# A minibinder for FMN-dependent NADH-azoreductase

The target is FMN-dependent NADH-azoreductase from Pseudomonadota.

Target sequence: MEDAPLHLSPSHLAVFQGAAPPSAELGQDIAQGGVYIDELFAADLIIIGAPMYNFSIPSQLKGWLDRVLVAGRTFRYTEQGPEGLLPKGKKVFIVSTRGGVYTGNSPVAALDHQEGLLTAALHLIGLSDVTFVRAEGLALGEDAKAAALTQAKLAIGAIAA

Starting binder: NNKQEGIELKIVNKTVVGEKPLIIYIVKEEGVKNELVDKQEELVKLLAEHLISQIRARAKAAQ

The two are predicted to dock like this:
Amino acid sequence: MEDAPLHLSPSHLAVFQGAAPPSAELGQDIAQGGVYIDELFAADLIIIGAPMYNFSIPSQLKGWLDRVLVAGRTFRYTEQGPEGLLPKGKKVFIVSTRGGVYTGNSPVAALDHQEGLLTAALHLIGLSDVTFVRAEGLALGEDAKAAALTQAKLAIGAIAA
Amino acid sequence: NNKQEGIELKIVNKTVVGEKPLIIYIVKEEGVKNELVDKQEELVKLLAEHLISQIRARAKAAQ
Repeated sequence: MEDAPLHLSPSHLAVFQGAAPPSAELGQDIAQGGVYIDELFAADLIIIGAPMYNFSIPSQLKGWLDRVLVAGRTFRYTEQGPEGLLPKGKKVFIVSTRGGVYTGNSPVAALDHQEGLLTAALHLIGLSDVTFVRAEGLALGEDAKAAALTQAKLAIGAIAA
Repeated sequence: NNKQEGIELKIVNKTVVGEKPLIIYIVKEEGVKNELVDKQEELVKLLAEHLISQIRARAKAAQ
């Protein structure tokens, strides 16, 4: 799948609530969202590449995310709040990249809205086993990039053990 | 518009022995230049590939 979905719109939300799609194009786009959900149900291992754009995820990745958070398909409302519908036992890895450094005692740690958004959305649909593999400081020169790659590979080795 | 200028969504569904991986990431459009975006995209691909390789190696060693 190579093209991003259309931006989530009021028309999409209306169709999710039972309205007919107003055009064939929107109908095909909504059907693509159903394919994303089917892919999640079938997978045992999910790997998400999430470069940081302006403190958050790219809008194209957000577009995918918007299509997999669907009441009645991937979560449901209960008296105790929302409950995810994806089967237990799936493993998620998020490969998180950023030009700056947001972990440790970073003075900009609070500006990282990338990982919290992904964690919250994935937990909503029942994906609770989420591990981040981080590569930071990619805008700080080639030595910083090489160090980020080395540290991330070490982290992968420790996780996969 | 179905396509965001300069950036595409990639979804790769590869079956690994004992695993059915789903890989989701973005790629910028060919010909678009941005050094930081290029570095981020490079590392996403390298680390995702490394992660799959390590998972496969551990699954094979456990057989």

All structures and binding effects here are model predictions, and experiments might show otherwise.

## Along the binder's helix

For the L43V mutant, we'd expect binding on par with the starting design's. The binder's leucine lies against target L138 and K145. Valine keeps L138 and trades K145 for T97 and L149, so a shorter hydrophobic side chain seems to find equivalent packing.

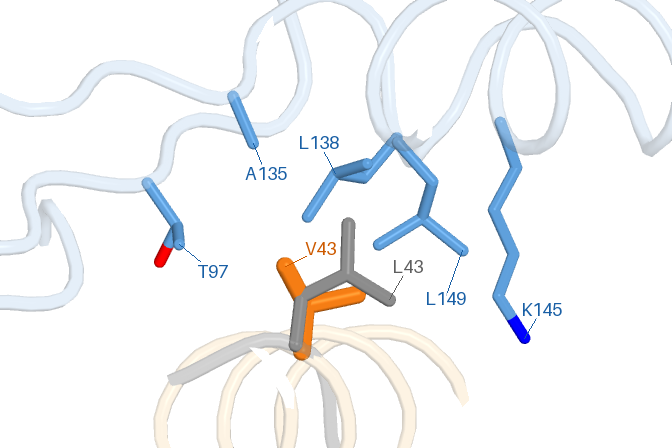
L43V near target T97, L138, K145 and L149, with the old side chain gray, the new one orange and target residues blue. Here and below, any dashes link polar atoms that lie close in one sampled model; the text counts only contacts that most of the models share.

The Q40Y mutant's predicted affinity sinks below the starting design's. Glutamine packs against target P51 and T97 and hydrogen-bonds to T97 and the backbone of M52 and R98. Tyrosine keeps the packing and adds G49, but the hydrogen bonds go and the binder shifts. The ring is probably too bulky to sit comfortably here.

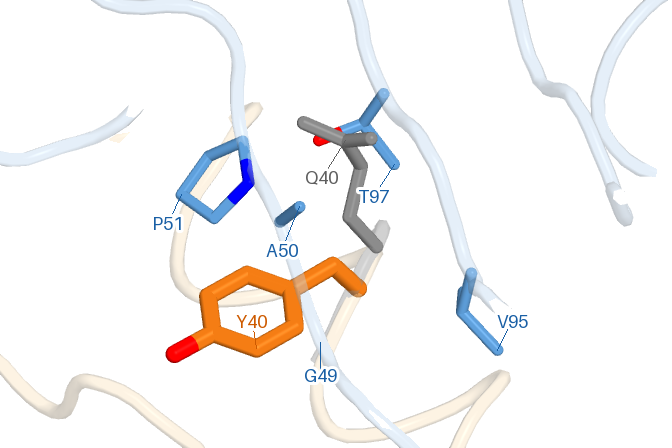
Q40Y beside target G49, P51 and T97, with the old binder superposed on the new pose.

When I55L is introduced, predicted binding is essentially unchanged. Both side chains rest on target L45 and F93, a hydrophobic patch that appears indifferent to where the chain branches.

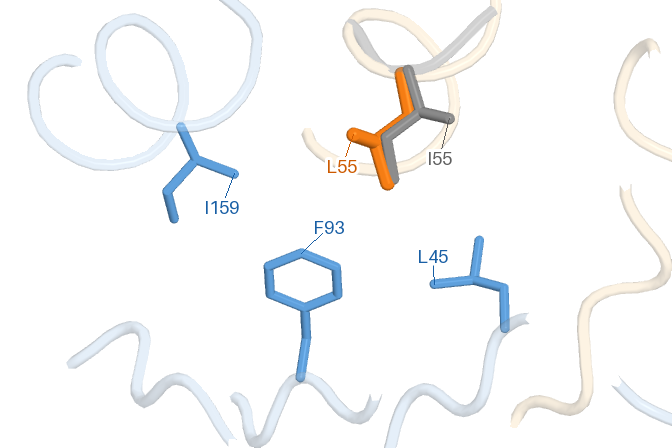
I55L with target L45, F93 and I159.

For this binder, A62K is computed to be binding-neutral. Neither alanine nor lysine makes lasting contact with the target from this end of the helix.

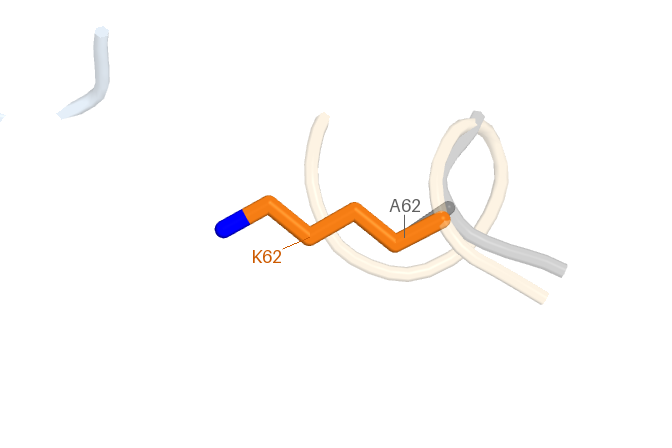
A62K, with no target residue near enough to draw.

According to the prediction, the H50R mutant binds better than the starting design. Histidine packs against target K153 and I156. Arginine packs against I156 and G157 and hydrogen-bonds to the backbone of I156, G157 and I159. Carbonyls exposed at the end of a helix suit a long, positive hydrogen-bond donor, which plausibly explains the gain, although the whole binder also shifts. H50R is carried forward as the best design so far.

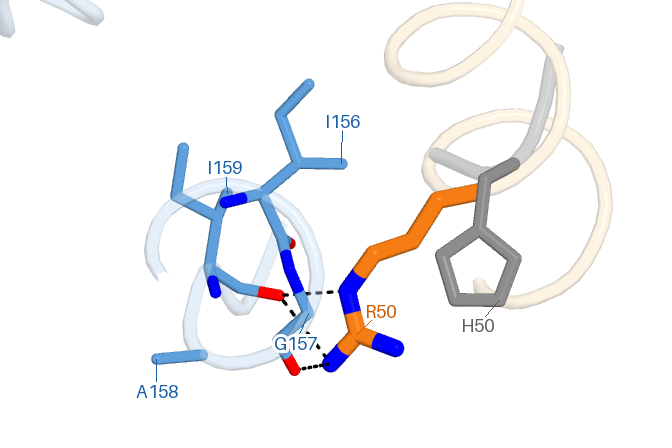
H50R beside target I156, G157 and I159, with the old binder superposed on the new pose.

The L51F edit is predicted to leave the binder just as able to bind as the best design so far. Phenylalanine keeps leucine's contacts with target L45, I47, F93 and A161 and adds I159. Nearby, the binder's I55 loses L45 and its R58 loses a hydrogen bond to A161, perhaps offsetting the extra packing.

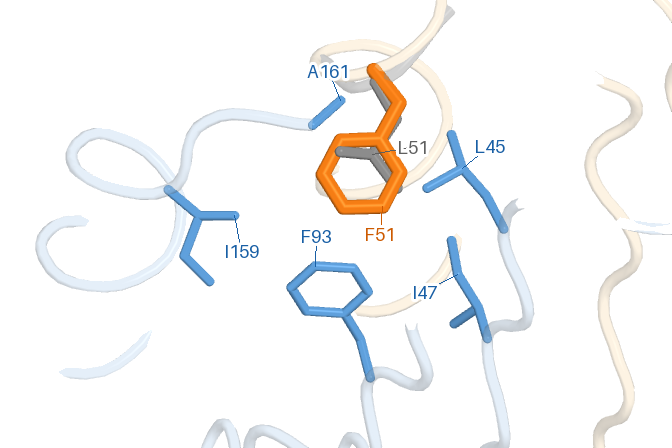
L51F among target L45, I47, F93, I159 and A161.

## The binder's N-terminal region and the start of its helix

For the E8F mutant, we'd expect binding to match the best design so far. This glutamate, in the binder's first strand, sits near the like charge of target D3. Phenylalanine removes that pairing but only grazes target M1 through A4, so any repulsion there seems to cost little.

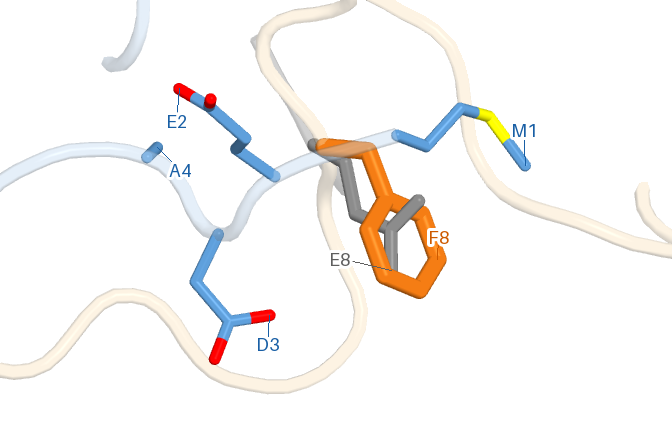
E8F beside target M1, E2, D3 and A4.

The N34D mutant's predicted affinity stays level with the best design so far. Asparagine, in the loop before the binder's helix, has no stable partner. Aspartate hydrogen-bonds to target Y53, but the binder's V37 stops packing on that same ring, and the changes may cancel.

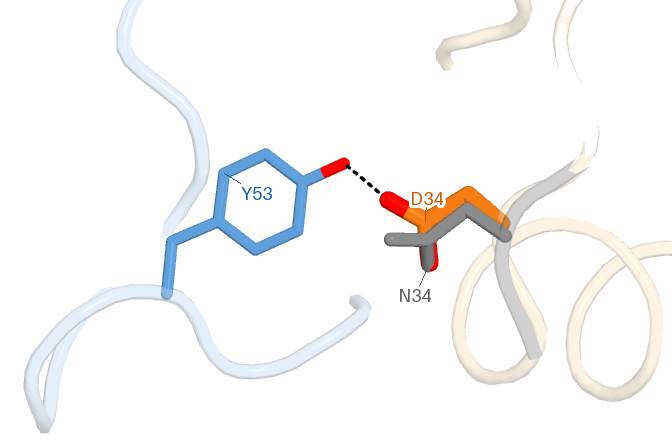
N34D with target Y53.

When E42D is introduced into the best design so far, modelled binding hardly changes. The helical glutamate forms a salt bridge with target K153, which the shorter aspartate loses. That bridge probably contributes little, as is common when water competes for the charges.

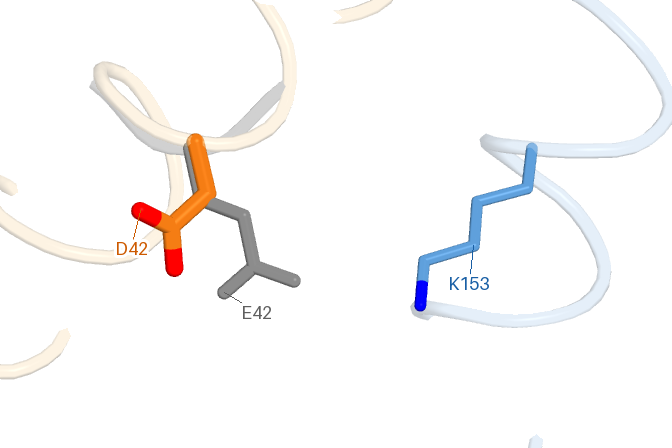
E42D with target K153.

For this binder, K3V is predicted to neither help nor hinder binding. Lysine, in the N-terminal loop, only brushes target D3, and valine has no steady contact, so there seems little to lose.

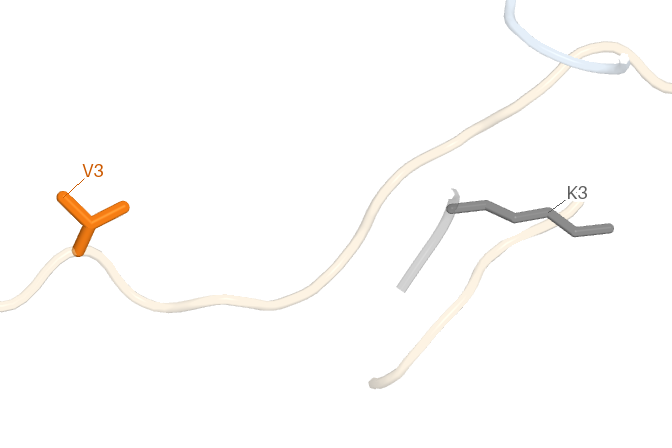
K3V, with the old binder superposed on the new pose and no target residue near enough to draw.

According to the prediction, the E35I mutant binds no differently from the best design so far. Glutamate, early in the helix, both packs against target K145 and forms a salt bridge with it. Isoleucine keeps only the packing, suggesting that this charge pair is also dispensable.

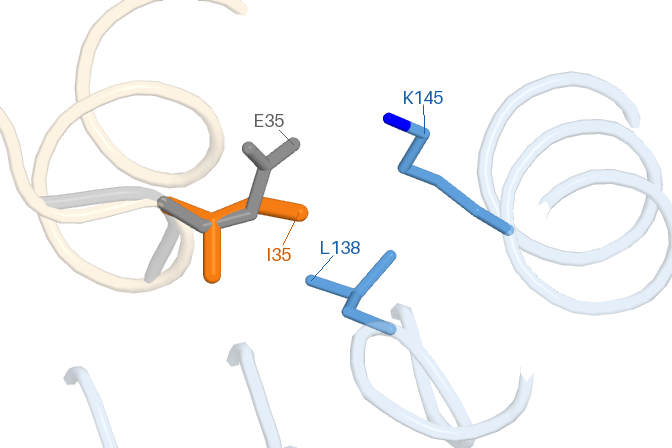
E35I with target L138 and K145.

The Q40S edit is expected to leave binding about where it is in the best design so far. In the pose adopted since H50R, glutamine packs against target G49, P51 and T97 without its earlier hydrogen bonds. Serine keeps T97 and hydrogen-bonds to the backbone of V95. Set beside Q40Y, though that was made on the starting design, this suggests the site accepts a smaller polar residue more readily than a large ring.

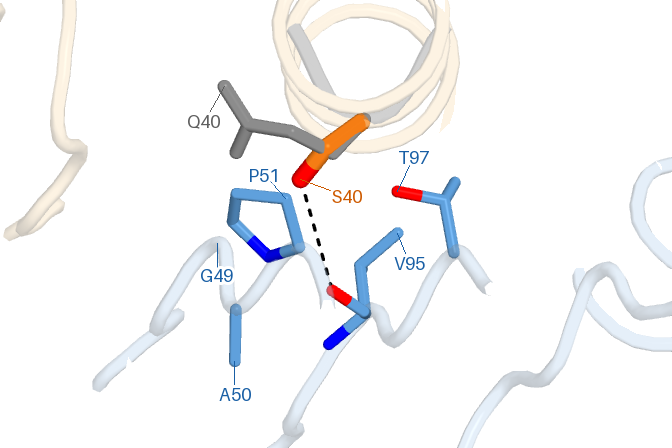
Q40S with target G49, P51, V95 and T97.

For the E8T mutant, we'd expect binding comparable to the best design so far. Threonine removes the like charge near target D3 and packs against M1, E2 and D3, while the binder's K10 loses M1. Touching the target's N-terminal loop apparently earns little.

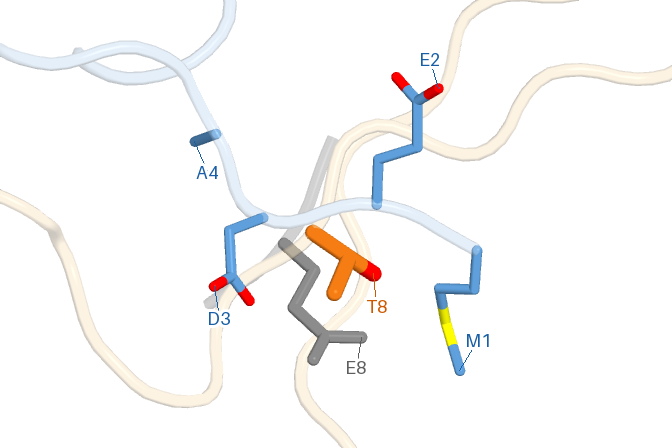
E8T beside target M1, E2, D3 and A4.

The L36K mutant's predicted affinity falls far below that of the best design so far. Leucine, near the start of the helix, packs against target T97, R98 and L138, and its backbone hydrogen-bonds to T97. Lysine holds none of these contacts, and the binder shifts. The binder's Q40 regains hydrogen bonds to T97 and R98, but not enough to compensate. Leucine likely acts as a hydrophobic anchor, in a spot where a charge would be costly to bury.

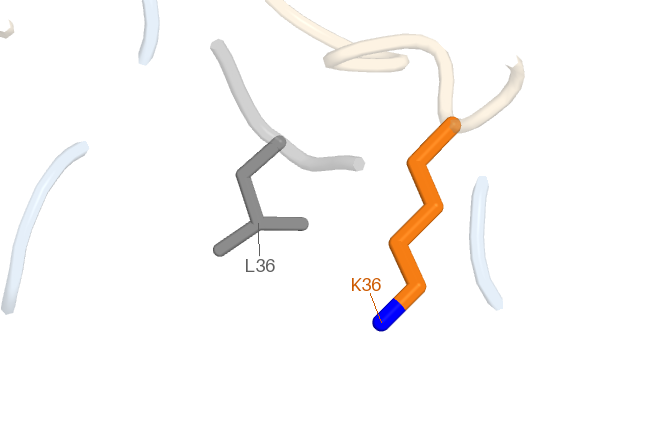
L36K, with the old binder superposed on the new pose and no target residue near enough to draw.

When E8P is introduced, predicted binding stays much as in the best design so far. Proline removes the charge near target D3 and scarcely meets that residue. With phenylalanine and threonine also tolerated, binder position 8 seems to matter little.

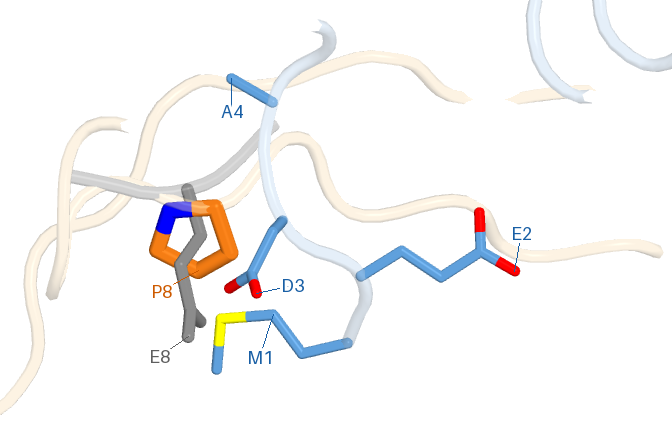
E8P beside target M1, E2, D3 and A4.

For this binder, K10Y has no appreciable effect on computed binding. Lysine, also in the first strand, rests against target M1, whereas tyrosine finds no lasting partner. Again, the target's N-terminus looks like a weak handhold.

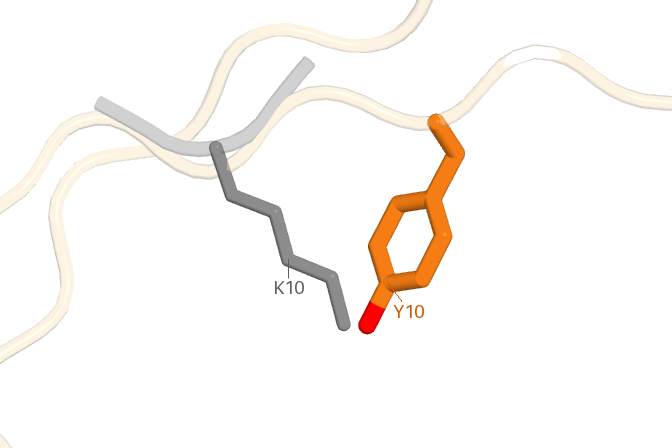
K10Y, with the old binder superposed on the new pose and no target residue near enough to draw.

## Against the target's strands

According to the prediction, the V44L mutant binds worse than the best design so far. Valine, on the binder's helix, packs against target I47 and V95. Leucine keeps only I47, and one turn along, the binder's L47 loses target I159. The larger side chain probably fits poorly where the helix lies close to the target's strands.

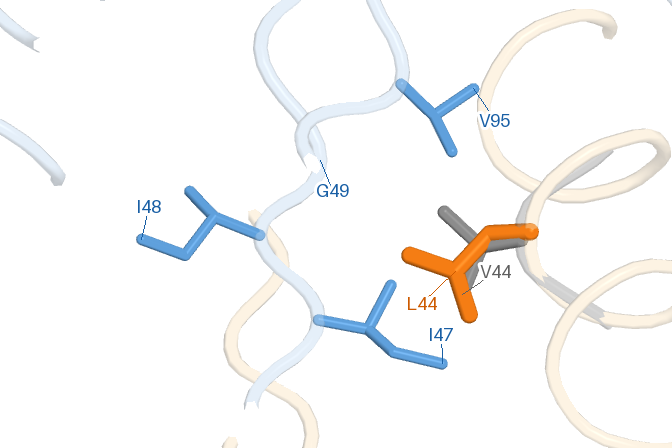
V44L with target I47, I48, G49 and V95.

The P21I edit is predicted to leave the binder far better able to bind than the best design so far. Proline, in the binder's second strand, packs against target A43 and makes backbone hydrogen bonds with D44 and L45. Isoleucine instead packs against L45, and the binder's K20 now makes those backbone bonds. In the binder's first strand, I7 gains target Y53, and L9 gains Q60 and L61. Proline lacks a backbone NH and suits strands poorly, while isoleucine favors them, so the gain may come from better-seated strands as much as from the new side-chain contact. P21I is kept.

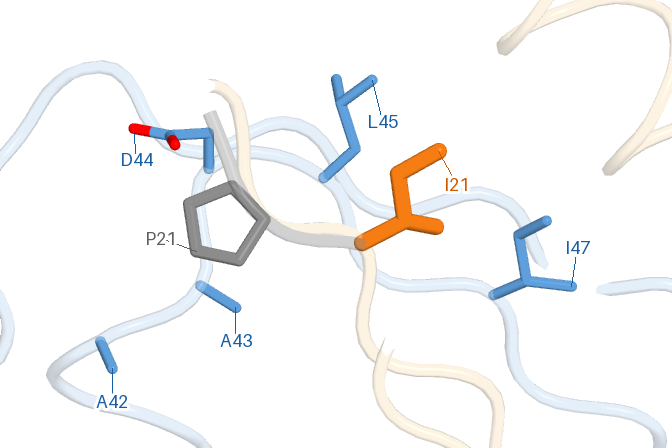
P21I with target A43, D44, L45 and I47.

## What this target wants from a binder

The best design overall carries H50R and P21I, and is predicted to bind far better than the starting design, with a confidently modelled interface.

Final binder: NNKQEGIELKIVNKTVVGEKILIIYIVKEEGVKNELVDKQEELVKLLAERLISQIRARAKAAQ

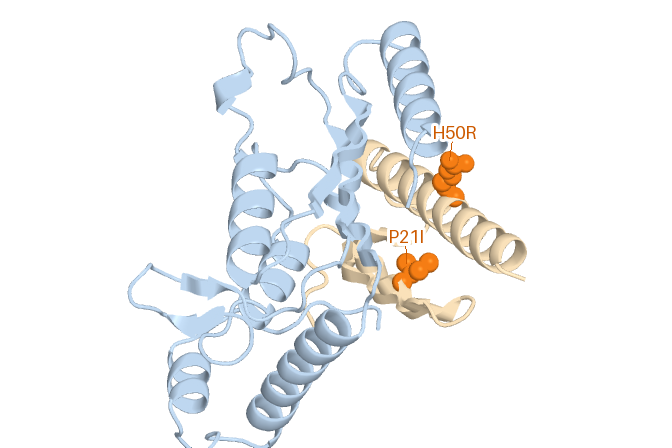
The final complex, with the target pale blue, the binder pale orange and the side chains that differ from the start as orange spheres.

The predictions favor a binder that pairs a strand with the target's and lays a hydrophobic helix face alongside. Binder K20, L22 and I24 make backbone hydrogen bonds along target D44 to G49, and position 21 does much better with strand-forming isoleucine than with proline. Binder I7 and L9 add packing around target Q60, though neither was edited.

On the binder's helix, the predictions favor leucine at 36 against target T97, R98 and L138, and compact valine at 44 against target I47 and V95. Positions 43, 51 and 55 each accept another hydrophobic residue, and 40 accepts glutamine or serine. Position 50 prefers arginine to histidine, reaching the backbone at the end of the target's last helix.

The edits to avoid are lysine at binder position 36 and added bulk at 40 or 44, as with tyrosine and leucine. Edits at 3, 8, 10, 34 and 62, or removing either salt bridge at 35 or 42, make little difference to predicted binding.